# Side-chain changes in a nanobody directed at IgLON5

The site on this Ig-like C2-type domain of human IgLON family member 5 (IgLON5) poses a problem of polar recognition. Its strands and loops expose threonines, serines and charges of both signs, with few large hydrophobic groups. A binder must make up for the water it displaces from these residues while fitting a surface built largely of short side chains.

Target sequence: PARIVNISSPVTVNEGGNVNLLCLAVGRPEPTVTWRQLRDGFTSEGEILEISDIQRGQAGEYECVTHNGVNSAPDSRRVLVTVNYP

Starting nanobody (VHH) sequence: QVQLAETGGGLVQPGGARTLSCAASESLLNVIFMGWYRQAPGKPRELVAEIYSDGNIRYGDSLKGRFTISRDNAANTVNLQMNNLAPEDTALYYCNAMYFEGGRHKNYWGQGTQVTVSS

Structure prediction before any mutation:
Amino acid sequence: PARIVNISSPVTVNEGGNVNLLCLAVGRPEPTVTWRQLRDGFTSEGEILEISDIQRGQAGEYECVTHNGVNSAPDSRRVLVTVNYP
Amino acid sequence: QVQLAETGGGLVQPGGARTLSCAASESLLNVIFMGWYRQAPGKPRELVAEIYSDGNIRYGDSLKGRFTISRDNAANTVNLQMNNLAPEDTALYYCNAMYFEGGRHKNYWGQGTQVTVSS
Repeated sequence: PARIVNISSPVTVNEGGNVNLLCLAVGRPEPTVTWRQLRDGFTSEGEILEISDIQRGQAGEYECVTHNGVNSAPDSRRVLVTVNYP
Repeated sequence: QVQLAETGGGLVQPGGARTLSCAASESLLNVIFMGWYRQAPGKPRELVAEIYSDGNIRYGDSLKGRFTISRDNAANTVNLQMNNLAPEDTALYYCNAMYFEGGRHKNYWGQGTQVTVSS
């Protein structure tokens, strides 16, 4: 089954900055990885989520969701993104 | 591929209750999570409630325990019971589901159903 083996640490960034979140999963068959912003349901497919010019509304928990079709439960982990602004 | 159809919206008085239902065109056995978001005019969309394949439930922060989500796998539906409604709950309520299909995560949204709470 799919299992997350490496994921970005929590991130603090100033508003207008850039954020990259990485989520690496292993399993056979090769897992599918999707990032989601938990607050508003935005999703992005792939191991890397890139956020340019991050705004305060994009702060919050992000979730990496992985699945490869083995068993019914995905593996998932959450990463907190904090956005500083004046 | 997957179609999500929301029903149950409408006009309701403050303090009232309403149940929203979302019917999926495909079995929920391949669903990763399914639930509800809402968007009030001029505000960003926000999570209301969602239920994961393992039964874990997440509720949005602003609901104060007034809403309950449930899933009916036989009917392919997810239902949202809303109690003690206030004008602040007026919004377009969207069904959202993520499926694992064909080796991919596929994220689906419904068209939304309007709930209007008028004083």

Residues are numbered sequentially along each chain, without an antibody numbering scheme. All structures and outcomes are computed, and none has been confirmed by experiment. Each step alters the working design, the best binder up to that point.

## 1. F100G

The F100G variant is predicted to engage the target far less strongly than the starting design. In CDR3, F100 rests against the target loop formed by H67, N68 and G69. Glycine removes the ring and frees the backbone, either of which could explain why the variant cannot be placed reliably. The change is dropped.

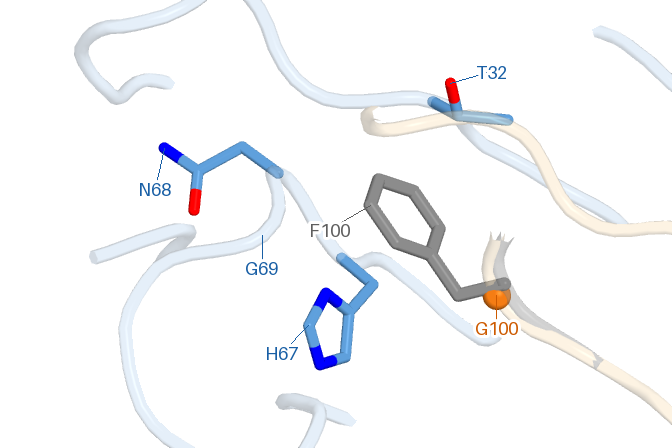
F100G, laid onto the earlier design's pose near target H67, N68 and G69, with the old side chain gray, the new one orange and target residues blue. In every panel, a dashed line is a polar contact in that particular model; the discussion ignores those that don't recur across predictions.

## 2. R58W/H105S

The computed outcome of R58W/H105S is strongly negative for binding. In CDR2, R58 touches target L38 and pairs with E61, though it lies near the like-charged R78. In CDR3, H105 covers target T32, V33, T34, V65 and T66 and hydrogen-bonds to T34. Tryptophan removes a charge and serine shortens the reach, but the variant's placement is uncertain and their effects cannot be separated. Neither is kept.

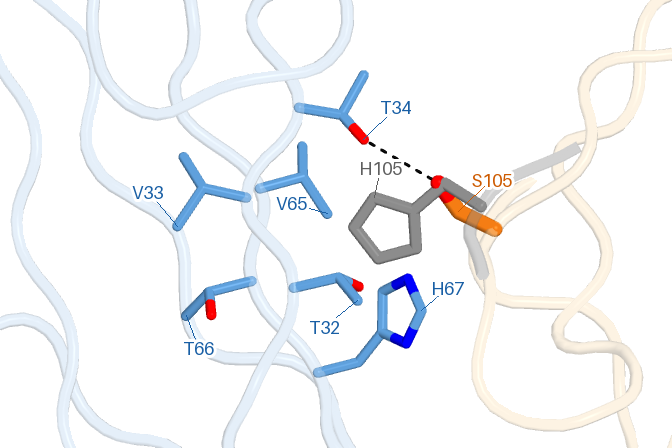
H105S beside target T32, V33, T34, V65 and T66.

## 3. F100Q

According to the prediction, F100Q makes the binder much worse at holding the target, and no dependable binding geometry emerges. Glutamine retains some bulk but is polar and flexible, so it is probably a poor substitute for a ring against target H67–G69. F100 stays.

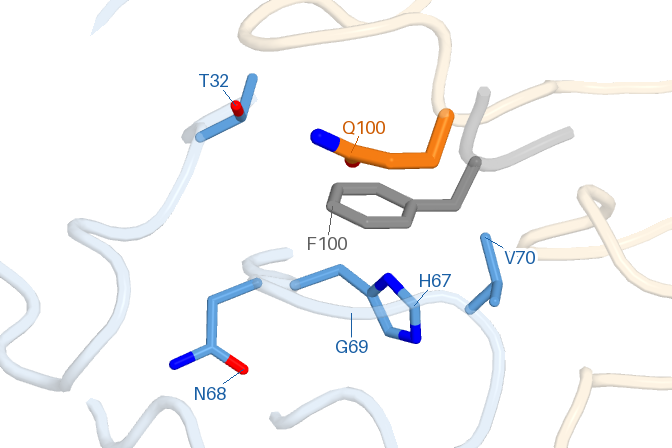
F100Q at the target loop containing H67, N68 and G69.

## 4. N107H

Should the binder carry N107H, its affinity is expected to hold about steady. In CDR3, N107 only grazes target G41 and T43, whereas histidine settles against T43. That added contact brings no clear benefit, and the working design is unchanged.

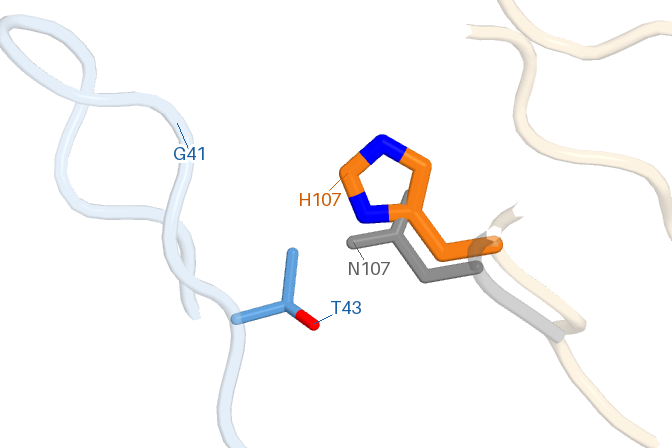
N107H beside target G41 and T43.

## 5. F100I

The prediction suggests that F100I weakens binding. Isoleucine keeps contact with target H67 and G69 and reaches V70, but leaves N68. Elsewhere, binder M98 gains target T34, while binder H105 loses target V65. Hydrophobicity alone seems insufficient at position 100, and the change is discarded.

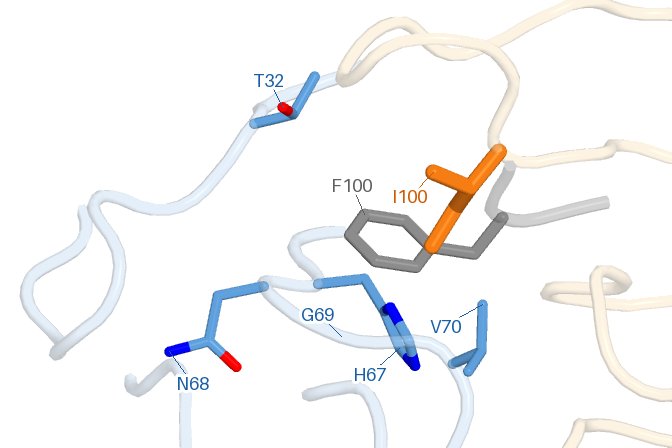
F100I near target H67, N68, G69 and V70.

## 6. N56R/H105Q

The N56R/H105Q variant is predicted to engage the target more strongly than the working design. In CDR2, N56 has no persistent partner, but the longer arginine hydrogen-bonds to target S76. Q105 trades some of histidine's broad contact for hydrogen bonds to the backbone of target T32 and V65 and to the T32 side chain, retaining a bond to T34. Binder G103 loses its backbone bond to target T32.

Both new side chains plausibly suit this hydroxyl-rich surface, although neither can be credited alone. The pair enters the working design.

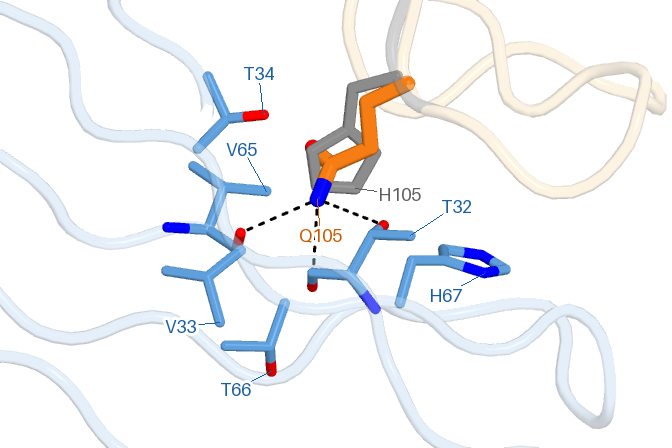
H105Q among target T32, T34, V65 and their neighbors.

## 7. R56I

Computed against the new working design, R56I is negative for binding. Isoleucine cannot hydrogen-bond to target S76 and finds no lasting contact in its place. This supports a role for a long polar side chain here, and R56 is retained.

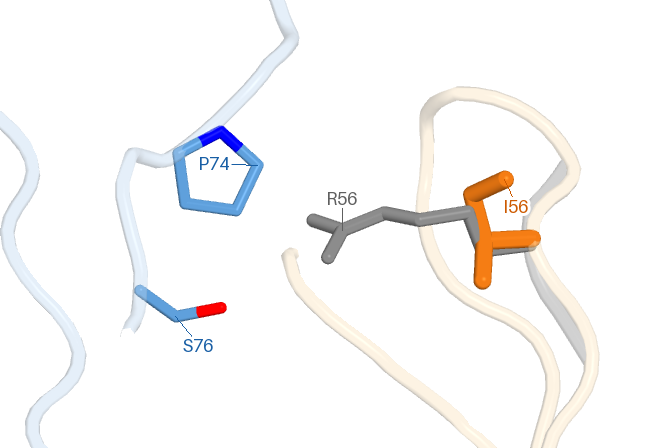
R56I near target P74 and S76.

## 8. F33D

By prediction, F33D leaves the binder far worse at holding the target. In CDR1, F33 lies against target R36, which also forms a salt bridge with binder E50. Aspartate might appear complementary to arginine, but the variant has no trustworthy placement. The ring probably provides a surface that a small carboxylate cannot, so F33 stays.

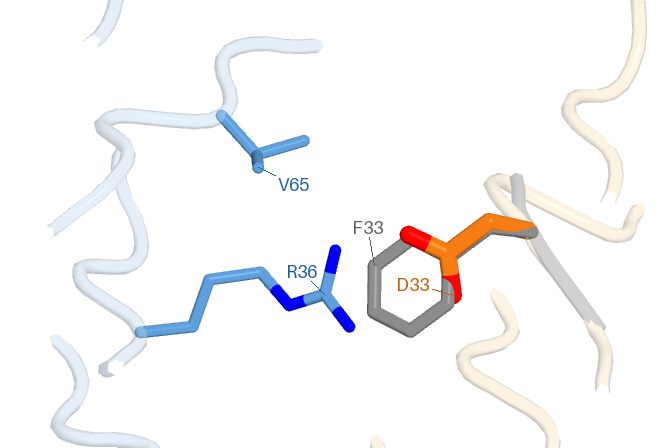
F33D, laid onto the earlier design's pose, near target R36 and V65.

## 9. N107H

With N107H added to the design that now carries R56 and Q105, predicted affinity rises. Where asparagine merely brushes target G41 and T43, histidine both leans on T43 and hydrogen-bonds to it. Binder M98 also gains contact with target T34. The hydrogen bond is absent in step 4, suggesting that the value of this histidine depends on its surroundings. H107 is carried forward.

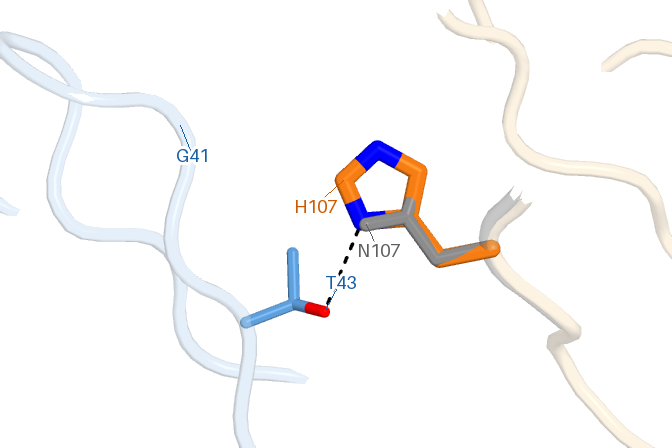
N107H next to target G41 and T43.

## 10. G103R

G103R is expected to weaken binding. Glycine and arginine alike make only glancing contact with target T32, so the contacts do not explain the decline. The CDR3 loop may need glycine's flexibility, and G103 is kept.

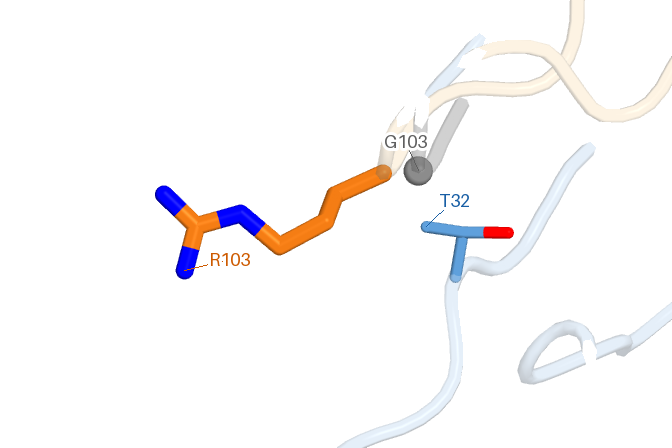
G103R near target T32.

## 11. F33L

The F33L variant engages the target far less strongly in the prediction. Leucine still meets target R36, but binder M98 loses contact with target T43, and binder H107 loses its hydrogen bond to that threonine. Together with step 8, this suggests that the aromatic ring matters, perhaps through a cation–π interaction or by setting the binder's position. The change is rejected.

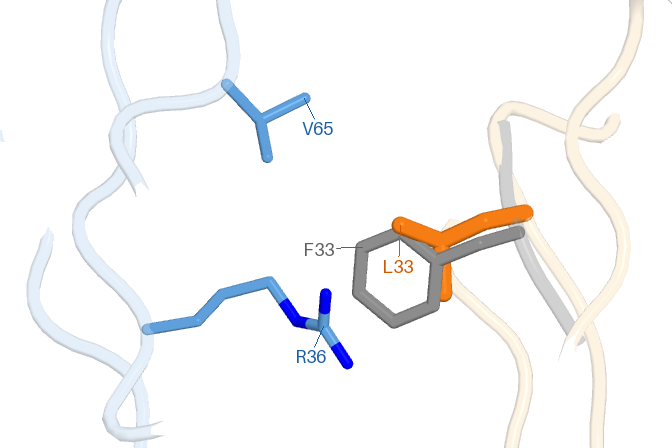
F33L beside target R36 and V65.

## 12. D54N/Q105Y

For D54N/Q105Y, the computed effect on binding is sharply negative. In CDR2, D54 contacts target A73, while Q105 hydrogen-bonds to target T32, T34 and V65. Asparagine removes a charge, and tyrosine may be too bulky to replace the glutamine amide. With two changes and no reliable arrangement of the complex, the cause remains unresolved. Both are dropped.

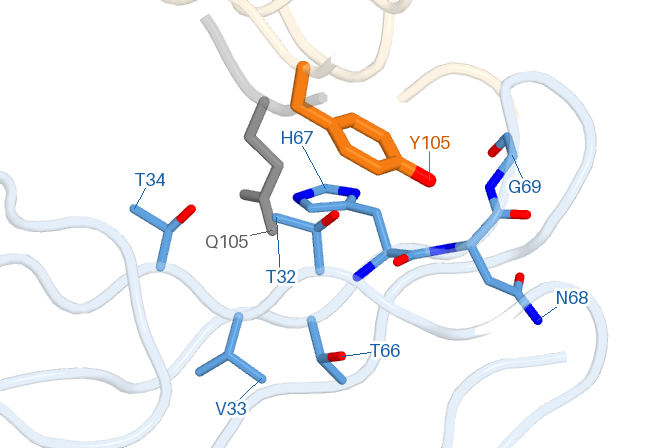
Q105Y near target T32, T34, T66 and H67.

## 13. F100V

According to the prediction, F100V loosens the binder's hold. Valine reaches only H67 of the target's H67–G69 loop, and binder D54 loses contact with target A73. Like glycine, glutamine and isoleucine, it lacks the broad, flat face that appears to fit this loop. F100 remains.

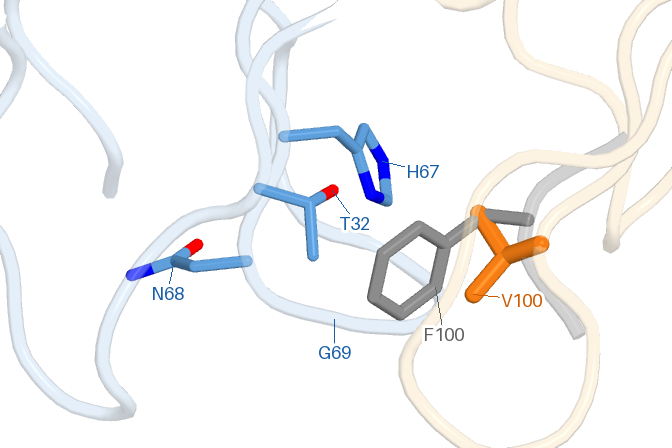
F100V beside target H67, N68 and G69.

## 14. Q105N

If the binder carries Q105N, its predicted affinity falls steeply. The amide, now one methylene closer to the backbone, still bonds to target T34 but no longer to T32 or V65. Binder G103 regains its bond to target T32, yet binder D54 loses target A73, and binder M98 loses target T34 and T43. Reach appears to matter as much as the functional group, so Q105 stays.

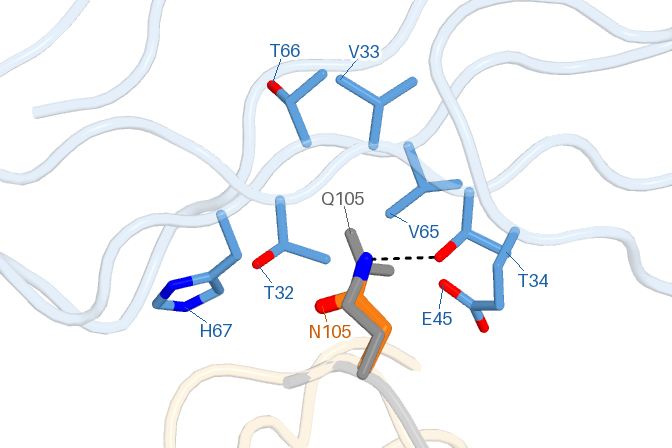
Q105N among target T32, T34 and V65.

## 15. H107G

The prediction indicates that H107G weakens binding. Glycine gives up both the hydrogen bond and the close contact with target T43, and binder M98 loses target T34. This mirrors the gains in step 9, and H107 is retained.

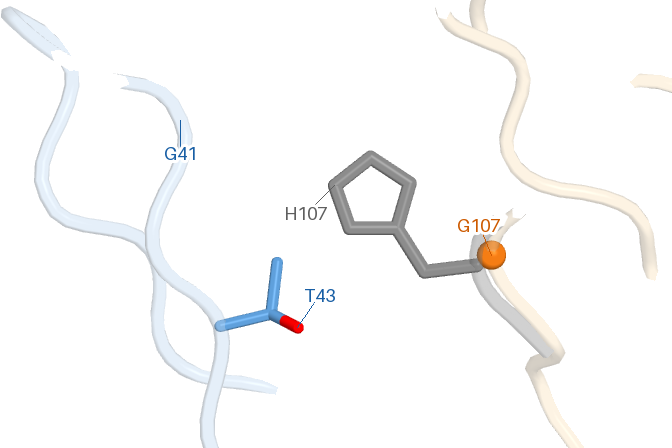
H107G near target G41 and T43.

## 16. Y52W

The Y52W variant is predicted to bind more strongly than the working design. In CDR2, Y52 hydrogen-bonds to target R36 and E63. Tryptophan gives up those bonds and spreads across target E63, V65, P74 and S76. Covering the nonpolar valine and proline plausibly outweighs the loss of two polar interactions, and the change is adopted.

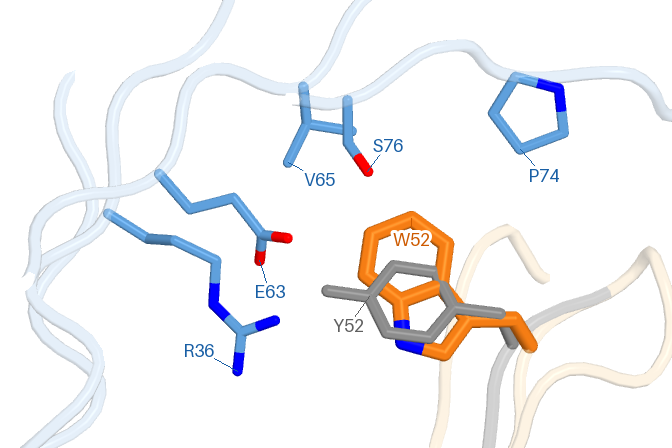
Y52W among target R36, E63, V65, P74 and S76.

## The resulting design and what the target favors

The best design carries Y52W/N56R/H105Q/N107H. It has a confidently modelled interface and is predicted to bind far better than the starting nanobody.

Final sequence: QVQLAETGGGLVQPGGARTLSCAASESLLNVIFMGWYRQAPGKPRELVAEIWSDGRIRYGDSLKGRFTISRDNAANTVNLQMNNLAPEDTALYYCNAMYFEGGRQKHYWGQGTQVTVSS

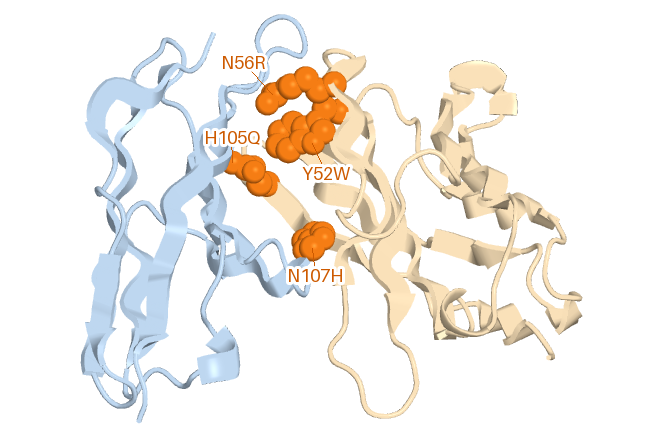
The final complex, with the target pale blue, the binder pale orange and side chains that differ from the start as orange spheres.

The predictions favor aromatic rings at three binder positions: F33 against target R36, F100 along target H67–G69, and W52 over target V65 and P74. They also favor polar side chains long enough to reach the target's hydroxyls and backbone. Binder Q105 serves target T32, T34 and V65, R56 serves target S76, and H107 serves target T43.

Other contacts persist without being tested. Binder E50 and R104 form salt bridges with target R36 and E45, respectively, while framework residues Y37, R45, L47 and W109 hold the target's L38–G41 stretch.

The predictions argue against replacing the rings at binder positions 33 and 100 with aliphatic or polar groups, shortening Q105, removing the polar side chains at 56 and 107, or placing arginine at 103. On this surface, a side chain's shape and reach appear to count as much as its chemical class.